Mutating a minibinder against an ArsR-type helix-turn-helix protein

The binder covers a largely helical surface of a bacterial HTH arsR-type domain-containing protein, where aromatic and aliphatic side chains lie among charged ones. It is a 79-residue minibinder that meets this surface with its first and third helices. All structures and binding effects here are computed, and no binder has been made or tested.

Target sequence: MPEPKDVERCEYMHVHEAIVNQVNQNMPDEEVLYDLAELFKIFGDSTRIKILYVLFESEMCVCDIAQLLGMTQSAISHQLRSLKQSRLVKARREGKTVFYSLADGHVRTILDQGMEHVAELLPLHIL

Starting binder: GPAGSPIADNFHAMREYVQLARPLLRRFVRGELTAAQVRREIERGMRARFRRMRLSPRRARALLRKVLRLTDRQIRALQ

Backbone model:
């Protein structure tokens, strides 16, 4: 297999001990990094991102999310269960209806920063 | 439901920007528009979008400055 192209590397290869030690002192535990990686994997799904985008705009029940996204209620319910287990969405009951919404302001902030970064990547996707 | 919060306003502005700017930047790369034309069209389109979003004049001005600065960086990256 060919080596990765376009990867920039130091012209003279050696370990920068002082910087490495400084960074190492601030590294999170492996469990924390694993949890963070698992969190971002949840965002890295096109169906889940669509649901999160809908809920960014408004709280909504499964039926309405399914209608809006052109998917079955079963598919939407499955995804919402996963999102709720990961605490990215929450549910509230109003009579016989269950409304879903984004779990908190952190989720809204992540989605917002993601959209801003997507805007910054436009040149990469134009060419 | 979403409110007119700073986070929601930024999210909607960036969403609108991506949708508006993408086709204009493609035309720029194809030589169909100059940099000045792209910038003008983005400014015009984003002002209209911010009016529909009912942003305060202060918030609209801040977000417009942000997206035009972003536009200038993207044009430089595509040259």
């Amino acid at each position: 297999m060919p080596e990765p192209k376009d990867v920039e590397r130091c012209e003279y290869m050696h370990v920068h001990e002082a910087i490495v030690n400084q960074v190492n002192q601030n590294m999170p535990d492996e469990e924390v990094l694993y949890d963070l990686a698992e969190l971002f994997k949840i965002f890295g799904d096109s169906t889940r991102i669509k649901i999160l985008y809908v809920l960014f705009e408004s709280e909504m029940c499964v039926c309405d999310i399914a209608q809006l996204l052109g998917m079955t209620q079963s598919a939407i319910s499955h995804q919402l269960r996963s999102l709720k287990q990961s605490r990215l969405v929450k549910a509230r009951r109003e009579g016989k209806t269950v409304f879903y919404s984004l779990a908190d302001g952190h989720v809204r902030t992540i989605l917002d920063q993601g959209m801003e970064h997507v805007a910054e990547l436009l040149p990469l996707h134009i060419l | 439901g979403p409110a007119g919060s700073p986070i929601a306003d930024n999210f909607h502005a960036m969403r609108e920007y991506v949708q508006l700017a993408r086709p204009l930047l493609r035309r720029f790369v194809r030589g169909e528009l100059t940099a000045a034309q792209v910038r003008r069209e983005i400014e015009r389109g984003m002002r209209a979008r911010f009016r529909r979003m009912r942003l305060s004049p202060r918030r609209a001005r801040a977000l417009l400055r942000k997206v035009l600065r972003l536009t200038d960086r993207q044009i430089r990256a595509l040259q």

Each candidate is compared with the parent, the best design up to that point. Every mutation is in the binder.

Problem. In helix 1, Phe11 rests against the target's Tyr53, Phe56, Leu111, Asp112 and Met115, with a backbone hydrogen bond to Asp112. Can F11M out-bind the parent in the prediction?

Solution. Yes, it can, and it becomes the parent. Met11 keeps the hydrophobic partners and the backbone bond, though it no longer packs against Asp112. A flexible chain probably fits this patch better than a rigid ring.

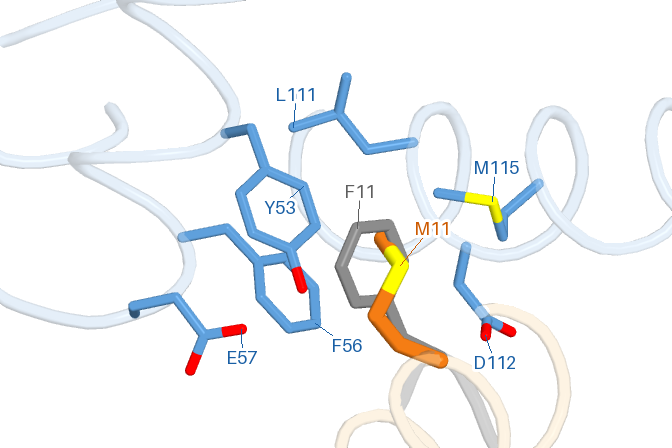
F11M beside the target's Tyr53, Phe56, Leu111, Asp112 and Met115, with the old side chain gray, the new one orange and target residues blue. Only one of the repeated predictions is pictured each time, with dashes for its possible hydrogen bonds; only those that persist from model to model count as bonds in the text.

Problem. Arg15, in helix 1, hydrogen-bonds to the target's Tyr53 and forms a salt bridge with its Glu57. Does R15W make for a weaker predicted binder?

Solution. Yes, weaker. The candidate cannot be placed reliably on the target, so its contacts are unknown. The indole may be too bulky here.

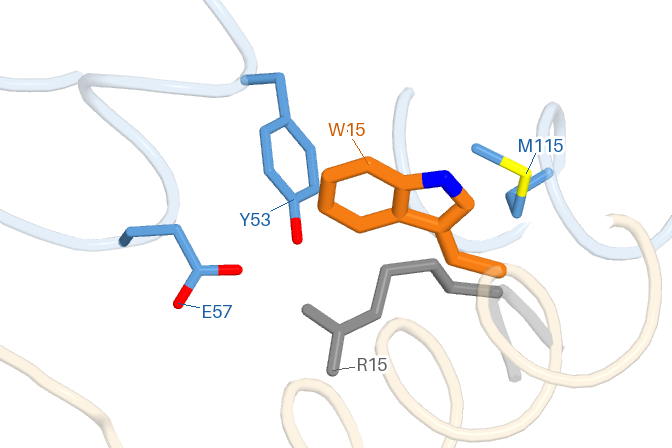
R15W with the target's Tyr53, Glu57 and Met115.

Problem. Met14, in helix 1, lies against the target's Met115 and Glu116. Would M14H be expected to bind less well than the parent?

Solution. Yes, far less well, and no dependable binding pose emerges. A polar ring is probably a poor substitute for a pliable, nonpolar chain next to the target's methionine.

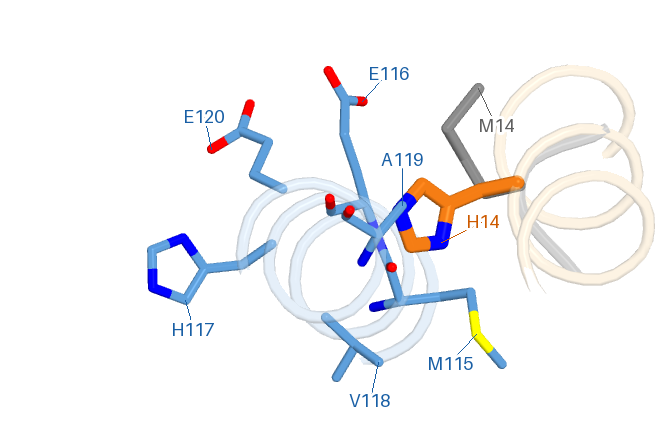
M14H laid onto the parent's pose, near the target's Met115, Glu116 and Ala119.

Problem. Leu70, in helix 3, only grazes the target's Ala119 and Glu120. Would swapping in L70M be an upgrade for predicted binding?

Solution. No, more of a wash, so leucine stays. Met70 settles against the target's Glu116 and Glu120, but nonpolar contact with acidic residues probably offers little.

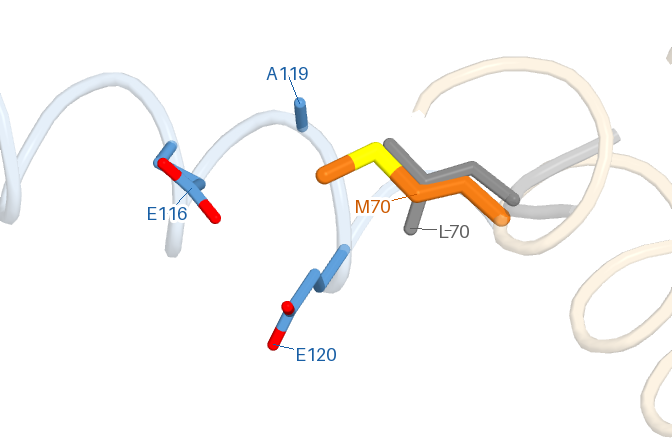
L70M with the target's Glu116, Ala119 and Glu120.

Problem. Ile7, in helix 1, touches the target's Phe56, Arg108 and Asp112. Does I7V improve modelled binding?

Solution. No, it stays about the same, and isoleucine remains. Val7 reaches the same partners, suggesting that the extra carbon is dispensable.

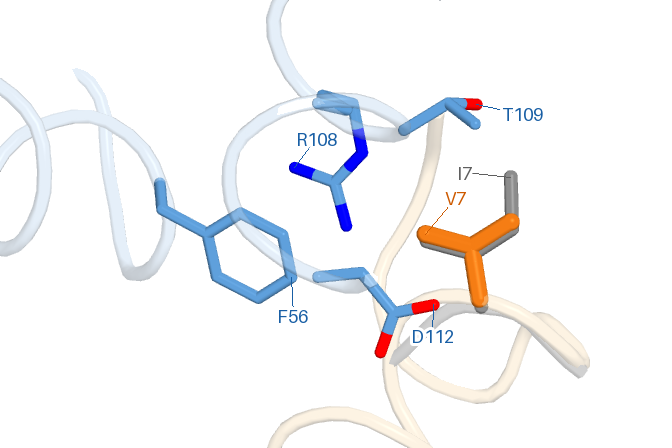
I7V with the target's Phe56, Arg108 and Asp112.

Problem. Met11 sits among the target's Tyr53, Phe56, Leu111 and Met115. Compared with the parent, has M11E improved predicted binding?

Solution. No, it has declined sharply, and the candidate's placement is uncertain. Burying a carboxylate in a hydrophobic patch, beside the target's acidic Asp112, is likely to be costly.

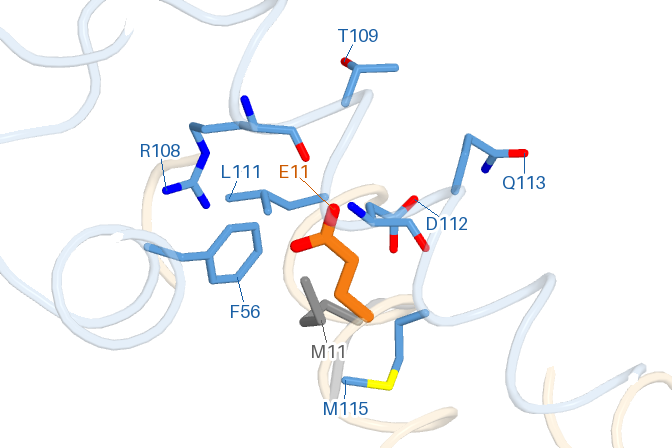
M11E laid onto the parent's pose, near the target's Phe56, Leu111, Asp112 and Met115.

Problem. Gln74, in helix 3, hydrogen-bonds to the backbone of the target's Ala119 and touches its Leu122 and Pro123. Is Q74H predicted to out-bind the parent?

Solution. Yes, and it is carried forward. His74 preserves those interactions and also meets the target's Glu120, while the binder's Val18, Leu70 and Leu78 gain contacts. The ring may seat this end of the interface better.

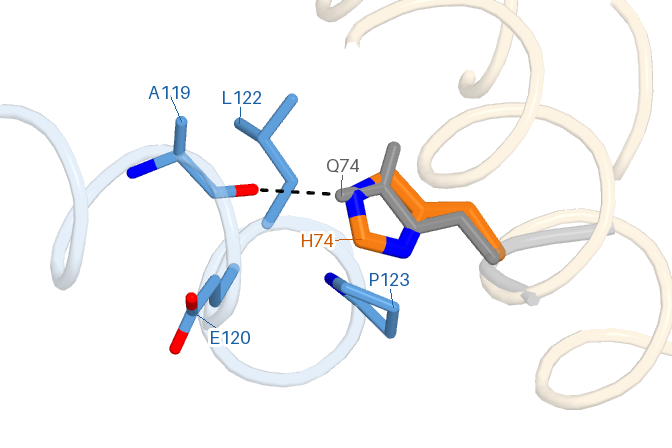
Q74H with the target's Ala119, Glu120, Leu122 and Pro123.

Problem. His74 bonds to the target's Ala119 backbone and lies against its Glu120, Leu122 and Pro123. Does H74N weaken computed binding?

Solution. No, it is essentially unchanged, and histidine stays. Asn74 keeps the hydrogen bond and Pro123 but lets go of Glu120 and Leu122, so the ring's wider contact is not essential. A new salt bridge from the binder's Arg73 to the target's Glu120 may compensate.

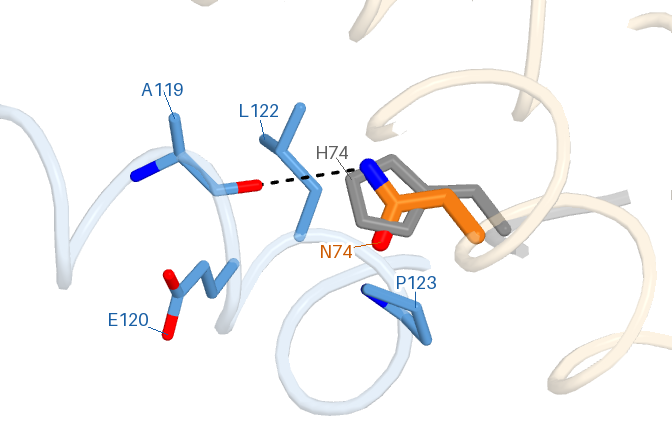
H74N with the target's Ala119, Glu120, Leu122 and Pro123.

Problem. Met11 still occupies the target's patch of Tyr53, Phe56, Leu111 and Met115, in a parent that now has His74. Would M11F be predicted to bind less well?

Solution. Yes, much less well. Phe11 reaches the same patch plus Asp112, but the binder's Ile7, Tyr17 and His74 lose contact with the target's Phe56, Leu122 and Glu120, respectively. Although other contacts form nearby, the ring may shift the binder unfavorably.

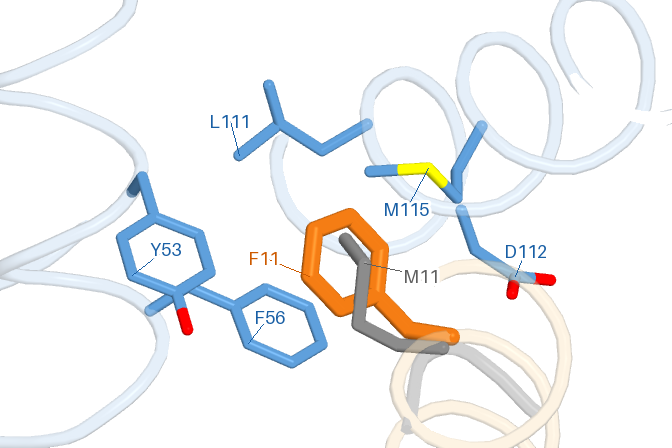
M11F with the target's Tyr53, Phe56, Leu111, Asp112 and Met115.

Problem. His12, in helix 1, touches and hydrogen-bonds to the target's Glu57. Suppose H12Y is swapped in: is that a predicted upgrade?

Solution. No, a downgrade. Tyr12 finds no lasting partner, and the binder's Tyr17 and Val18 lose contacts too. The longer side chain probably cannot put its hydrogen-bond donor where Glu57 needs it.

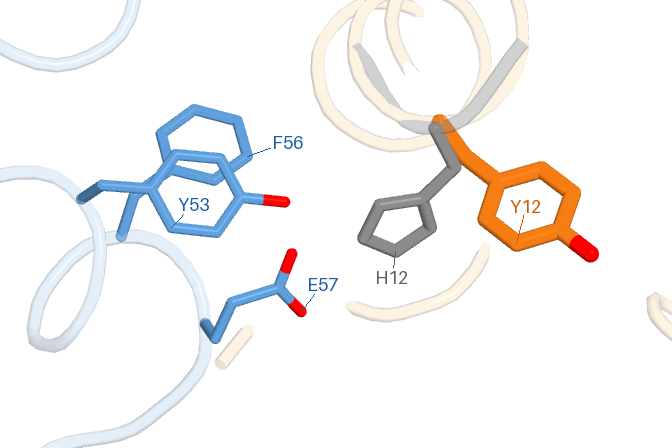
H12Y with the target's Tyr53, Phe56 and Glu57.

Problem. Ser5, in the loop before helix 1, just brushes the target's Arg108. Does S5D make the binder bind better in the model?

Solution. Yes, predicted binding goes up, and this is the new parent. Asp5 forms a salt bridge with Arg108. Pairing opposite charges at the rim of the interface is the likely benefit.

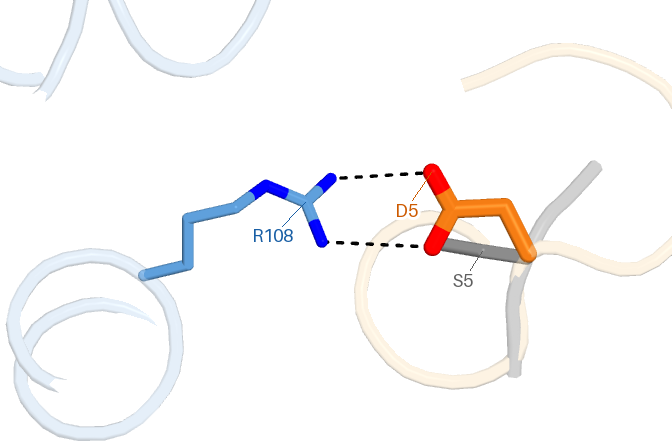
S5D with the target's Arg108.

Problem. Arg15 retains its hydrogen bond to the target's Tyr53 and salt bridge with its Glu57. With R15F, has computed binding improved over the parent?

Solution. No, it has declined. Phe15 gives up these polar links and leans on the target's Met115. Either the lost links or the ring's bulk could be responsible.

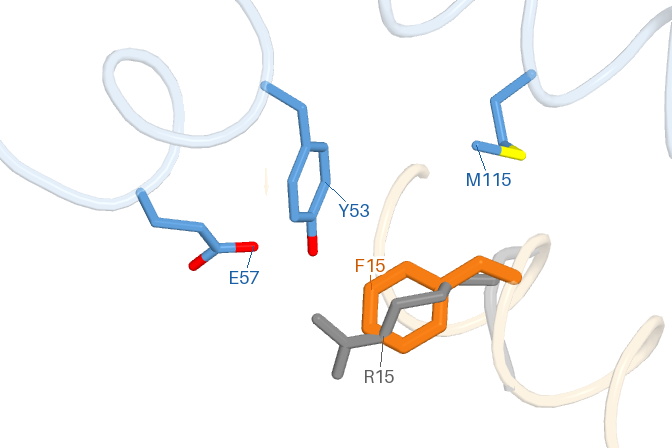
R15F with the target's Tyr53, Glu57 and Met115.

Problem. R15V replaces the same arginine, the partner of the target's Tyr53 and Glu57, with a small branched residue. Can it out-bind the parent in the model?

Solution. No, it ties, and arginine stays. Val15 also trades the polar links for contact with Met115, so those links appear dispensable. Aromatic bulk is the likelier problem with phenylalanine and tryptophan.

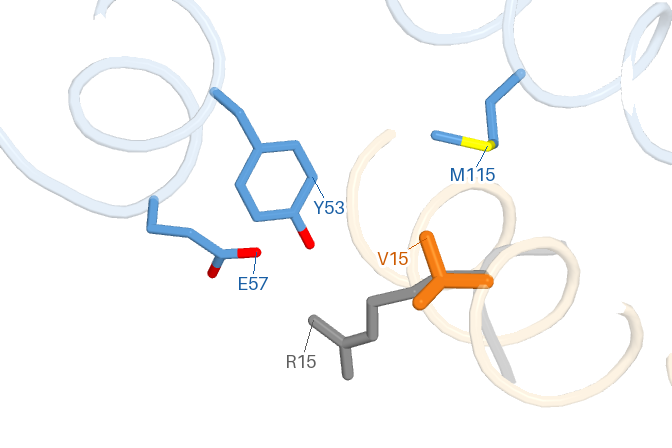
R15V with the target's Tyr53, Glu57 and Met115.

Problem. Asn10, in helix 1, hydrogen-bonds to the target's Asp112 and Glu116 and rests against Asp112. Does N10H give a weaker predicted binder?

Solution. No, a stronger one, which becomes the parent. His10 keeps the hydrogen bonds and now lies against Glu116 as well. The imidazole probably covers this acidic pair more fully than the amide does.

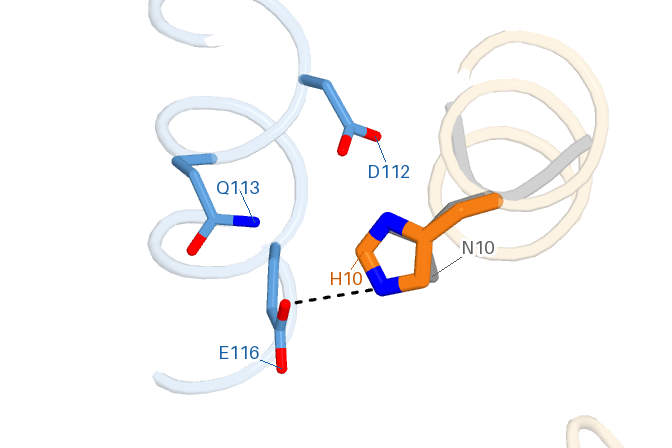
N10H with the target's Asp112, Gln113 and Glu116.

Problem. Lys66, in helix 3, forms a salt bridge with the target's Glu116. Would K66G be expected to bind less well than the parent?

Solution. Yes, less well. Gly66 makes no stable contact, and the binder's His10 loses its hydrogen bond to Glu116. Lysine may help position that glutamate, and glycine may also loosen the helix.

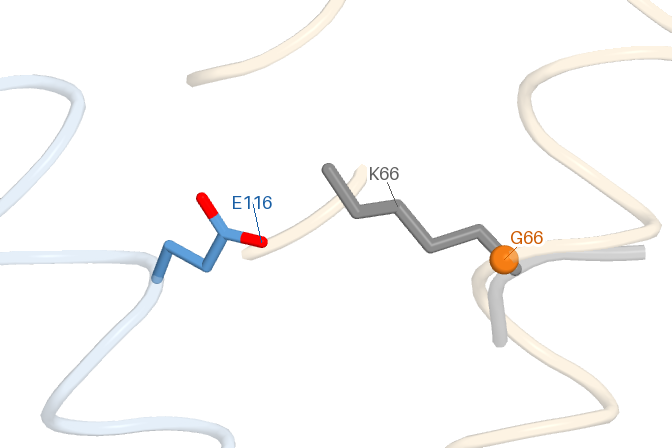
K66G with the target's Glu116.

Problem. In a parent that has gained Asp5 and His10, Met11 touches the target's Tyr53, Phe56, Leu111, Asp112 and Met115. Would M11F now be an upgrade for predicted binding?

Solution. No, a downgrade. Phe11 has the same partners, so the contacts do not explain the loss, though it agrees with the earlier preference for methionine.

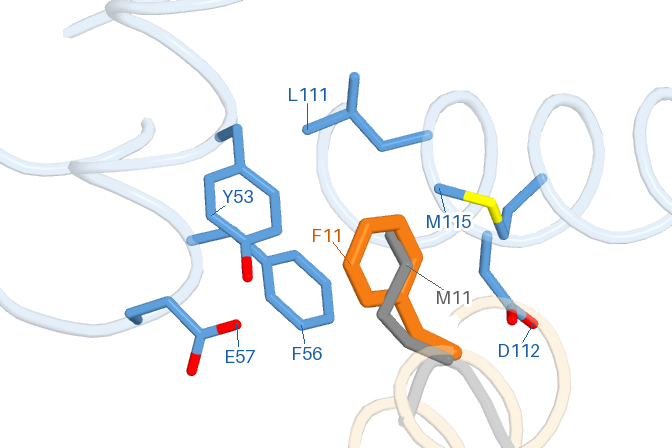
M11F in the later parent, with the target's Tyr53, Phe56, Leu111, Asp112 and Met115.

The best design overall is S5D+N10H+F11M+Q74H. It is predicted to bind far better than the starting binder, and its interface is modelled with confidence.

Final binder: GPAGDPIADHMHAMREYVQLARPLLRRFVRGELTAAQVRREIERGMRARFRRMRLSPRRARALLRKVLRLTDRHIRALQ

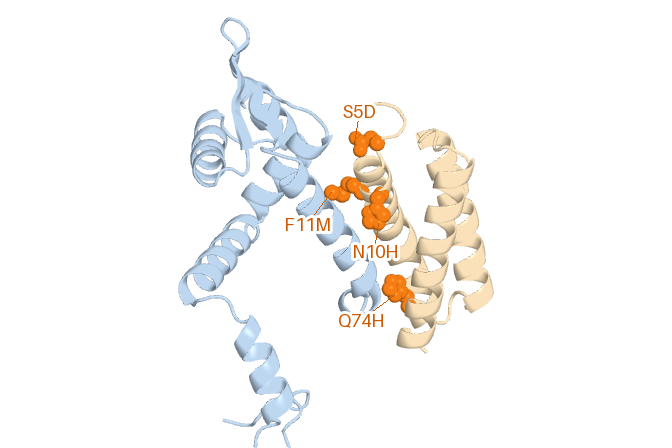
The final complex, with the target pale blue, the binder pale orange and the side chains that differ from the start as orange spheres.

The predictions favor flexible, nonpolar side chains at the heart of helix 1. Methionine suits binder position 11, against the target's Tyr53, Phe56, Leu111 and Met115, and position 14, against its Met115 and Glu116. Position 7 accepts isoleucine or valine.

Around this core, they favor partners for the target's charges: the binder's Asp5 for Arg108, His10 for Asp112 and Glu116, His12 for Glu57, and Lys66 for Glu116. Binder position 74 does best with histidine or asparagine, bonded to the target's Ala119 backbone. Position 15 takes arginine or valine, and position 70 leucine or methionine. The choices to avoid, on these predictions, are glutamate or phenylalanine at 11, tyrosine at 12, histidine at 14, large aromatics at 15 and glycine at 66.